Client: This site on the aminodeoxyfutalosine deaminase/imidazolonepropionase-like composite domain-containing protein mixes greasy leucines and valines with arginines and acidic residues, many of them in loops. How does an antibody Fv cover the nonpolar surface while giving the polar groups partners?

The target sequence is: MLTIHAAEEVRRTWDDPEPIKDGAVVVDGAVVRAVGAADAVRQRFPDARVRQWPGVLGPGRVHEGPLPQAPSPRERIHEVLKSGATAVLDQHAGTPELRAAAARNHLVVLPRPHTPAIVELGRADLVAFDDSGACVATVCAGRLVHRRR

The starting Fv is: VH: QVQLQQSGPRLVRPSQTLSLTCAISGDSSSSSVIVLSWIRQSPSRGLEWLGRTFLKSSGGNDYAVSVKSRITVNPDTSRNQFTLQLNSVTPEDTALYYCARQDSDYSSEEYTYFRYWGQGTLVTVSS VL: QSALTQPASVSGSPGQSITISCTGTSSDVGNLLYVNWYQQHPDKAPKVLLYEVSERPSGVSSRFSGSKSGNTASLTISGLQAEDQADYHCSSLAGEGETVFGGGTKLTVL

The predicted pose of the binder on its target:
């Protein structure tokens, strides 16, 4: 199933000097199929479901620090997703229980940090922030895992 | 283990259609779209990506500009295979043809490279 | 003409380090965000060595490393061994998701 995630601005990287105004990202399963202006994307994929987000849509973040404290590994992973991250570092997710909780959400466990990016044929990891900087949606491996409301 | 097995004729006459098939076997329990490409290799041009299809998807294919007017890639999900058709071939289409798959795993960021390759099929276009 | 330029050949002696470059020659491959490197021995299909510039898949020796600066990506092979003698290809995405390959580099181990 194809889903178009649209926002007032799309950034391929968070430091992108030329973000896409009224942009969109097309997600097919866990794969990014397209990134571009929303009108061009809708014309190319007319049967896709459309989700409009406020503010800025960009790549899912890497949570580089210790995982937030919570009563269980599942809840610790959920706090990461609620913050807009779709990846954590191996050094902070070393227990079998944390790795199992990450795997249930398709959260990536990285050996070292990388610069997150939205690219065609890449893994569909997205986050939307509104004008206040609050995370309103997190997409992890193409799946909407967090939505504020 | 994922494996790609190619088949098809190795000699094609000029102006005819080159047709190749690639069958995918092994673990196919991926829960997302499977990305499959045709790539060819010749001494004069090196590796050339020709096009891709997306199994388990209703979206269109992508084709290289250089062959876009002559190429069709057809997925066959029921037979777990996909085909290449290249129309109106000339001797310049003589090449070693590969099918390749980009891995798609929810726990991986490895969608952007060709992880699995077929064995290659040398296709000669000549009278 | 490839949008990615590689030297046609490089050579080195066992134990040395060598570097193979891959330079974007059109605006369509500008940032080289998804530069991948493939090794190809004679009569074999290419095998991935690096993806996303510097990421190494499981089973690939740490002797292979990657970097980029501007529109040039580099593959470095340290501790050169006889079995490293092969062709090396870079690839990236051009605009609209078109995949492009460099012309390839033949590595000779002297």

Consultant: All the structures and effects here are model predictions, untested by experiment. Numbering is sequential along each chain. Initially, heavy Arg52 and Phe54 rest against target Leu121, and light Tyr34 against target Val119. Salt bridges join heavy Asp62 to target Arg44, and light Glu55 to target Arg112.

Client: In the first round, is binding gained or reduced with light Leu93 to Asn?

Consultant: Gained, by prediction, so this becomes the current lead. In CDR-L3, leucine grazes target Glu120 and Leu121, while asparagine grazes only Glu120. A small amide may suit that polar neighbor, though such faint contacts explain little.

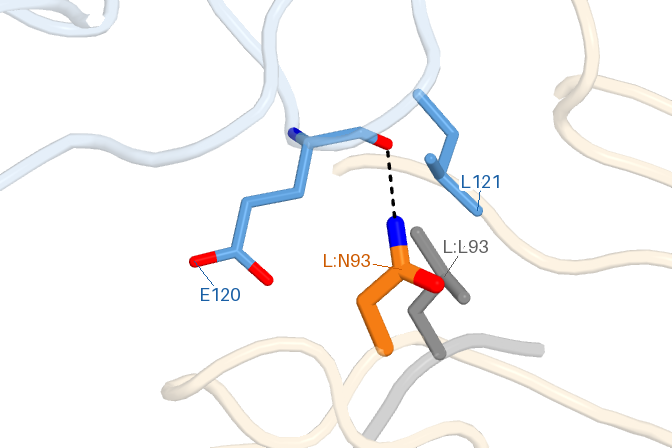
Light Leu93 to Asn beside target Glu120 and Leu121, with the old side chain gray, the new orange and target residues blue. The close-ups each come from a single predicted structure, whose polar contacts are dashed; some don't hold up in repeat predictions, and the text doesn't count them.

Client: How should heavy Val33 to Met compare with the current lead?

Consultant: Binding is likely comparable, so valine stays. This CDR-H1 residue already meets target Asp28; methionine also reaches Val31, without evident benefit.

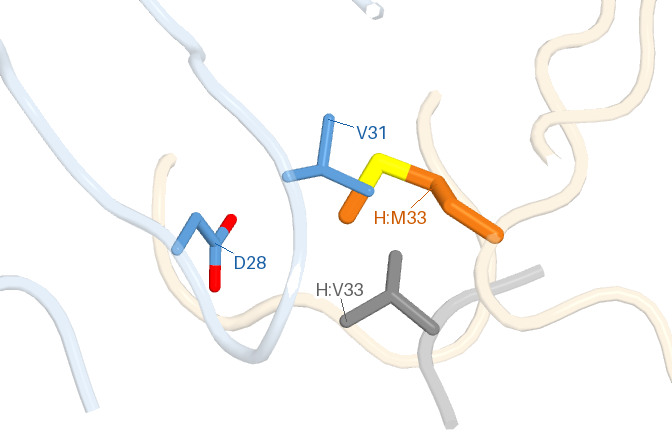
Heavy Val33 to Met beside target Asp28 and Val31.

Client: Is light Asn93 to Lys neutral for binding?

Consultant: No, it's predicted to be detrimental, and asparagine stays. Lysine brushes target Leu121 as well as Glu120, but forms no salt bridge. Heavy Val33 and Tyr111 gain contact with target Val31 and Leu121 respectively, so the contacts leave the decline unexplained.

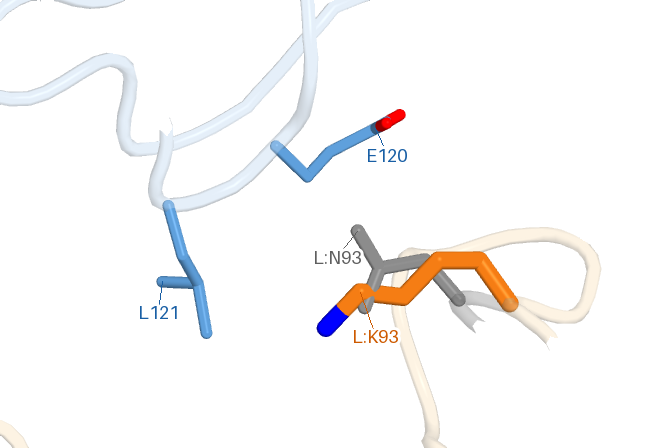
Light Asn93 to Lys near target Glu120 and Leu121.

Client: What do heavy Ser57 to Thr and heavy Gly59 to Leu together do to affinity?

Consultant: They lower predicted affinity sharply and are dropped. In the current lead's CDR-H2, Ser57 hydrogen-bonds to target Asp28, and Gly59 skims target Leu2 and Arg33. The variant cannot be placed reliably. Added bulk may disturb the loop, but neither edit can be singled out.

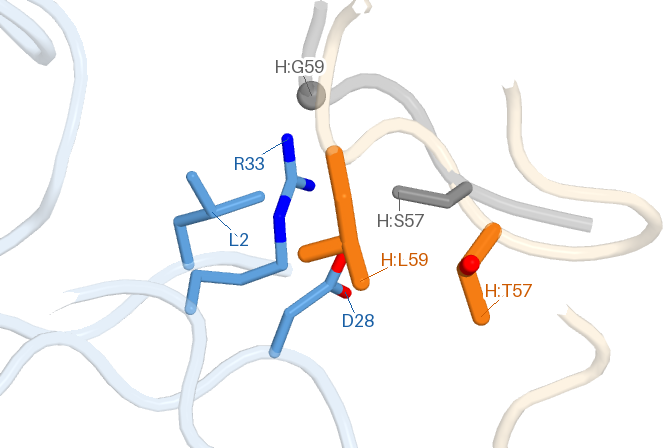
Heavy Ser57 to Thr and Gly59 to Leu, overlaid on the earlier pose near target Leu2, Asp28 and Arg33.

Client: Is binding gained or reduced with heavy Phe54 to Gln plus heavy Gly60 to Trp?

Consultant: Greatly reduced in the model, so neither is kept. Heavy Phe54 lies against target Arg33 and Leu121, and the heavy Gly60 backbone hydrogen-bonds to that arginine. With no trustworthy pose for the variant, lost aromatic packing and crowding by tryptophan are only possibilities.

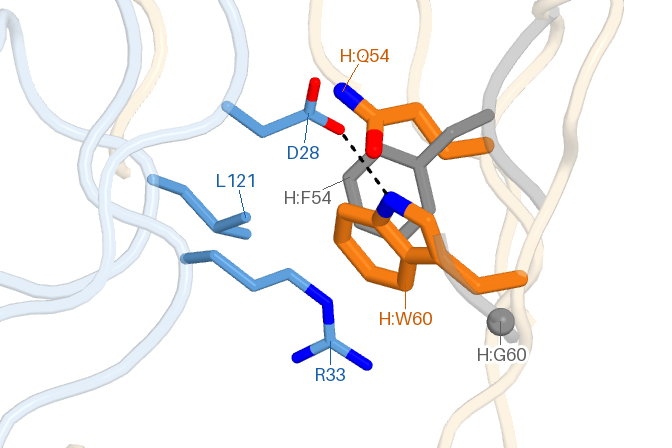
Heavy Phe54 to Gln and Gly60 to Trp with target Asp28, Arg33 and Leu121.

Client: What is the expected outcome of heavy Phe54 to Trp?

Consultant: Binding is likely impaired, so phenylalanine stays. Tryptophan keeps target Arg33 and Leu121 and adds Val31, but heavy Arg52 loses its contact with Leu121. The larger ring may displace a useful neighbor.

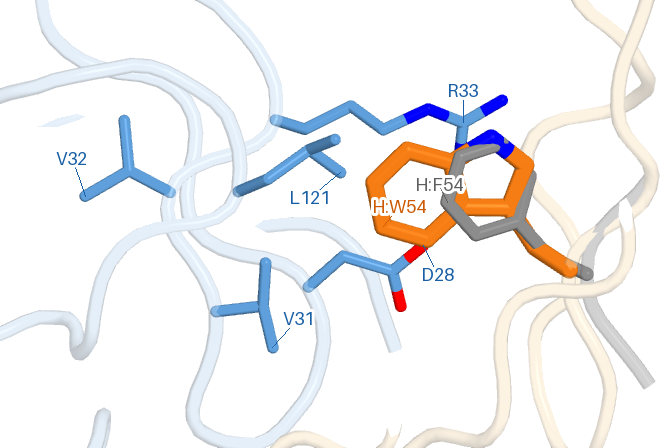
Heavy Phe54 to Trp among target Val31, Arg33 and Leu121.

Client: Is heavy Gly59 to Tyr with light Gly95 to Asn a neutral change?

Consultant: No, it's predicted to be severely detrimental, and both glycines stay. Heavy Gly59 lightly contacts target Leu2 and Arg33, as light Gly95 does target Glu120. The variant's placement is uncertain. Glycine allows unusual backbone turns, which either loop might need.

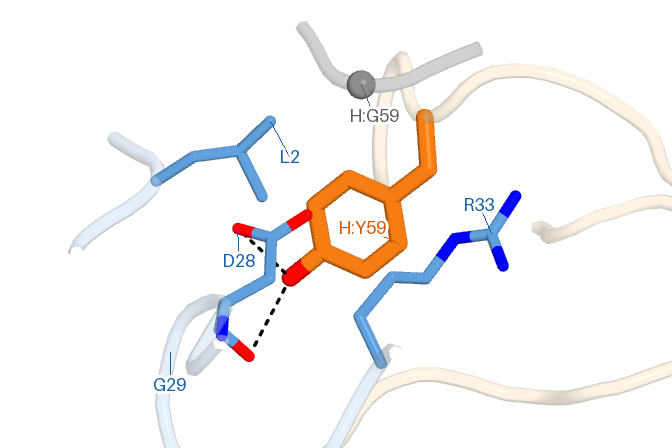
Heavy Gly59 to Tyr near target Leu2, Asp28 and Arg33.

Client: What does heavy Glu110 to Asn do to affinity?

Consultant: It raises predicted affinity and joins the current lead. In CDR-H3, glutamate has no lasting target contact, whereas asparagine just reaches target Leu121. Heavy Val33 also picks up target Val31. Removing a charge beside nonpolar surface may make that surface easier to bury.

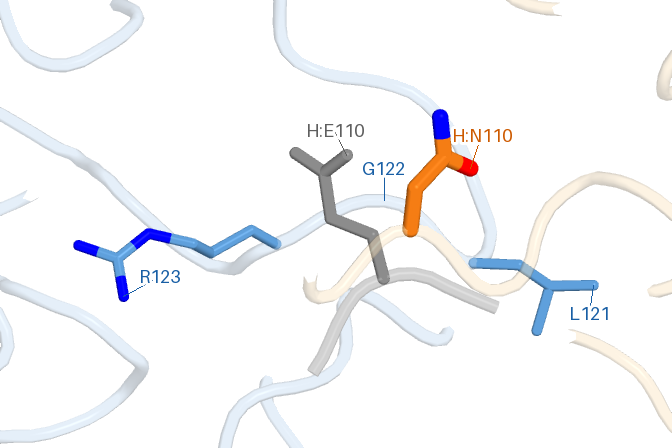
Heavy Glu110 to Asn beside target Leu121, Gly122 and Arg123.

Client: Is binding gained or reduced with heavy Gly59 to Leu alone?

Consultant: Reduced, the model suggests, so glycine remains. In the current lead, its backbone hydrogen-bonds to target Arg33. Leucine instead presses against target Asp28 and Arg33, while heavy Phe54 loses Arg33 and heavy Asp62 loses its salt bridge to target Arg44. Bulk here seems to unsettle neighboring contacts, consistent with both paired rounds involving this glycine.

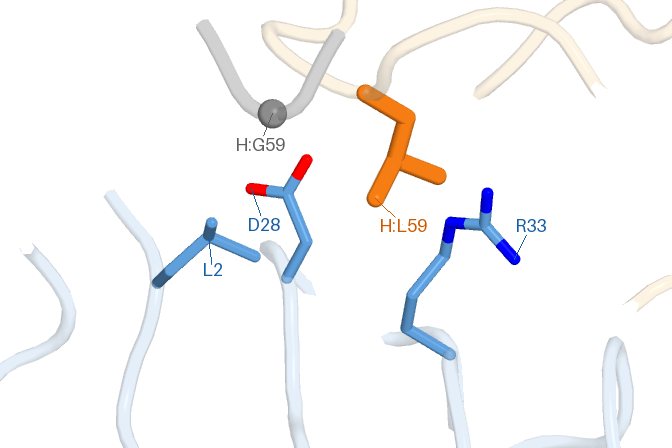
Heavy Gly59 to Leu beside target Leu2, Asp28 and Arg33.

Client: How should light Gly97 to Glu fare against the current lead?

Consultant: Binding is likely much impaired, so the edit is dropped. Glycine's backbone hydrogen-bonds to target Glu120. Glutamate gains a salt bridge to target Arg44, but gives up that bond and brings negative charge near Glu120. Heavy Gly59, Glu109 and Thr112 also lose interactions with target Arg33, Arg123 and Leu121 respectively. Repulsion and wider disruption plausibly outweigh the new bridge.

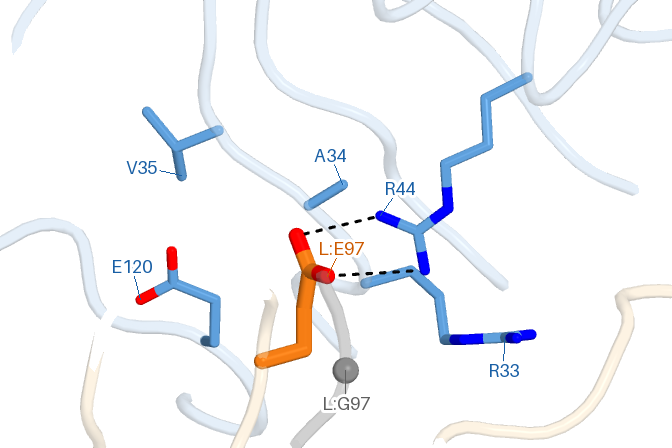
Light Gly97 to Glu with target Arg33, Arg44 and Glu120.

Client: Is heavy Arg52 to Met plus light Leu33 to Glu neutral?

Consultant: No, the pair is expected to be highly detrimental and is discarded. Heavy Arg52 leans on target Leu121, and light Leu33, in CDR-L1, on target Arg12 and Val119. No dependable pose emerges afterward. Either lost contact could matter, as could placing charge beside valine.

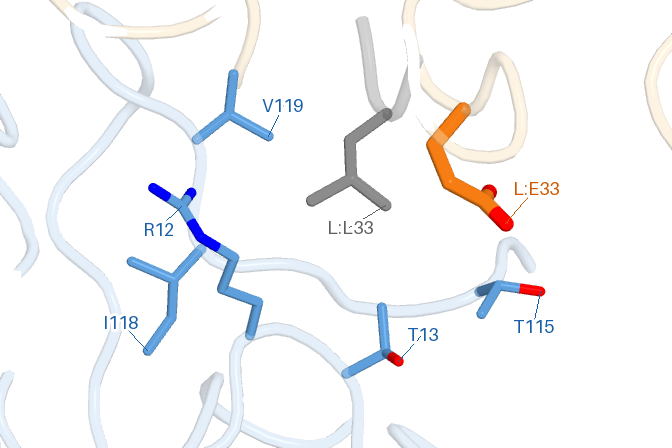
Light Leu33 to Glu near target Arg12, Thr13 and Val119.

Client: What do light Asn93 to Tyr and light Gly95 to His do to affinity?

Consultant: They lower computed affinity, so neither carries forward. In the current lead, light Asn93 hydrogen-bonds to the target Glu120 backbone; tyrosine trades this for contact with target Leu121. Histidine loses glycine's faint touch on Glu120, and light Glu96 and Gly97 lose their backbone bonds to it. The loop may fit less well, though the edits' effects cannot be separated.

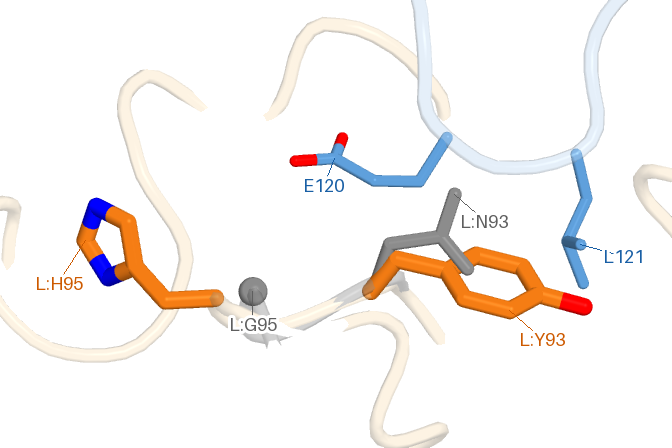
Light Asn93 to Tyr and Gly95 to His near target Glu120 and Leu121.

Client: Is binding gained or reduced with heavy Gly60 to His?

Consultant: Neither; predicted binding is about unchanged, and glycine stays. Histidine preserves the backbone bond to target Arg33, meets Leu2 and hydrogen-bonds to Asp47. Heavy Ser58 gains target Leu2 and takes over bonding to target Asp28 from heavy Ser57, while heavy Gly59 loses its Arg33 bond. Gains and losses apparently cancel.

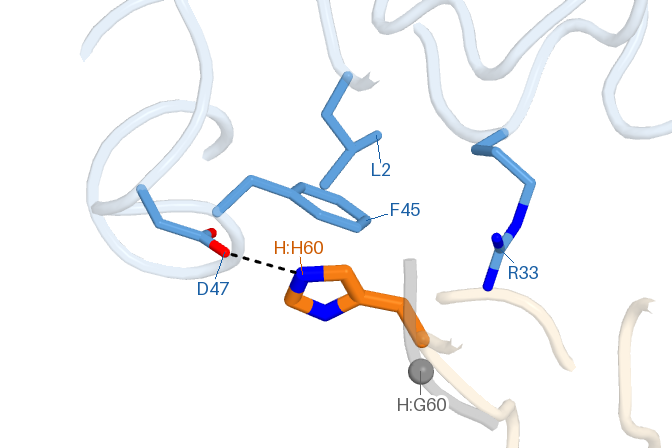
Heavy Gly60 to His among target Leu2, Arg33 and Asp47.

Client: What outcome is expected for light Tyr34 to Gly?

Consultant: Binding is likely comparable, so the current lead stands. Contact with target Val119 fades, while light Leu33 gains target Thr13, perhaps compensating. Light Glu96 and Gly97 again lose their bonds to target Glu120, so that loss need not always be costly.

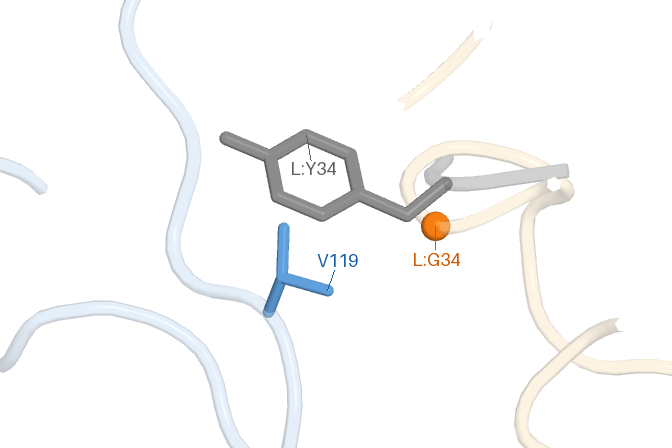
Light Tyr34 to Gly beside target Val119.

Client: Is heavy Val33 to Ile with heavy Ser108 to Pro neutral?

Consultant: No, it's predicted to be beneficial, and both enter the current lead. Isoleucine keeps target Val31 and adds Asp28. In CDR-H3, proline settles against target Val108, where serine had no stable contact. Closer packing or a stiffer loop may help, but neither edit is isolated.

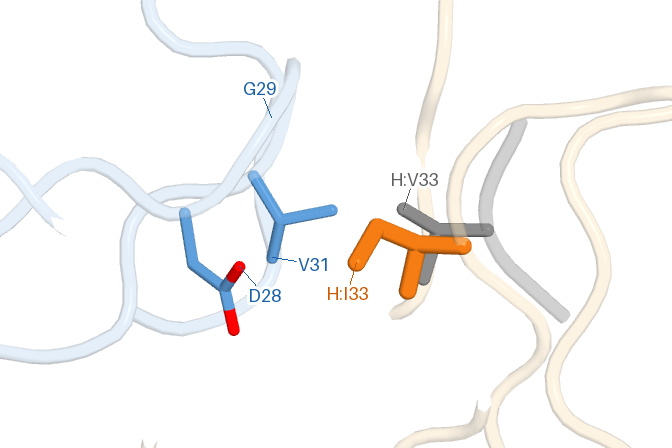
Heavy Val33 to Ile beside target Asp28, Gly29 and Val31.

Client: Which design comes out best overall?

Consultant: The one combining light Leu93 to Asn with heavy Glu110 to Asn, Val33 to Ile and Ser108 to Pro. Its predicted binding is far better than the starting design's, and its interface is modelled with confidence.

Its sequence is: VH: QVQLQQSGPRLVRPSQTLSLTCAISGDSSSSSIIVLSWIRQSPSRGLEWLGRTFLKSSGGNDYAVSVKSRITVNPDTSRNQFTLQLNSVTPEDTALYYCARQDSDYSPENYTYFRYWGQGTLVTVSS VL: QSALTQPASVSGSPGQSITISCTGTSSDVGNLLYVNWYQQHPDKAPKVLLYEVSERPSGVSSRFSGSKSGNTASLTISGLQAEDQADYHCSSNAGEGETVFGGGTKLTVL

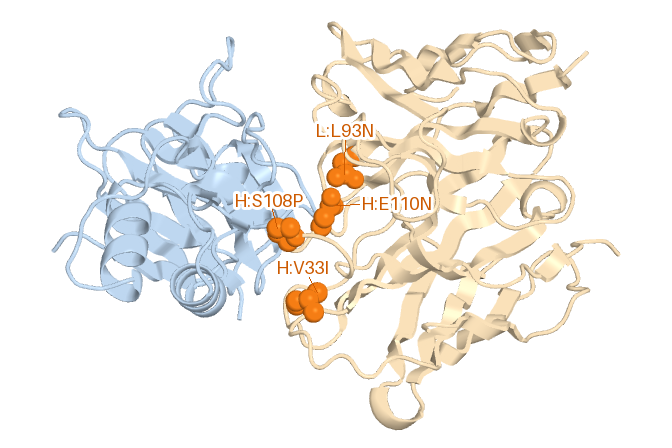
The final complex, with the target pale blue, the binder pale orange and side chains differing from the start as orange spheres.

Client: So what does this target want from a binder?

Consultant: The predictions favor surrounding target Leu121 with heavy Arg52, Phe54, Tyr111 and Thr112, the last two also bonding to it backbone to backbone. Nonpolar contacts extend outward: heavy Ile33 on target Val31, heavy Pro108 on target Val108, and light Leu33 on target Val119. Acidic side chains answer the target's arginines, with heavy Asp62 at Arg33 and Arg44, heavy Glu109 at Arg123, and light Glu55 at Arg112.

They also favor small neutral amides at light 93 and heavy 110, phenylalanine over tryptophan at heavy 54, and glycine at heavy 59 and light 97. Histidine at heavy 60 and glycine at light 34 appear tolerated. They argue against bulk at heavy 59, lysine at light 93, and an acidic side chain at light 97, close to target Glu120.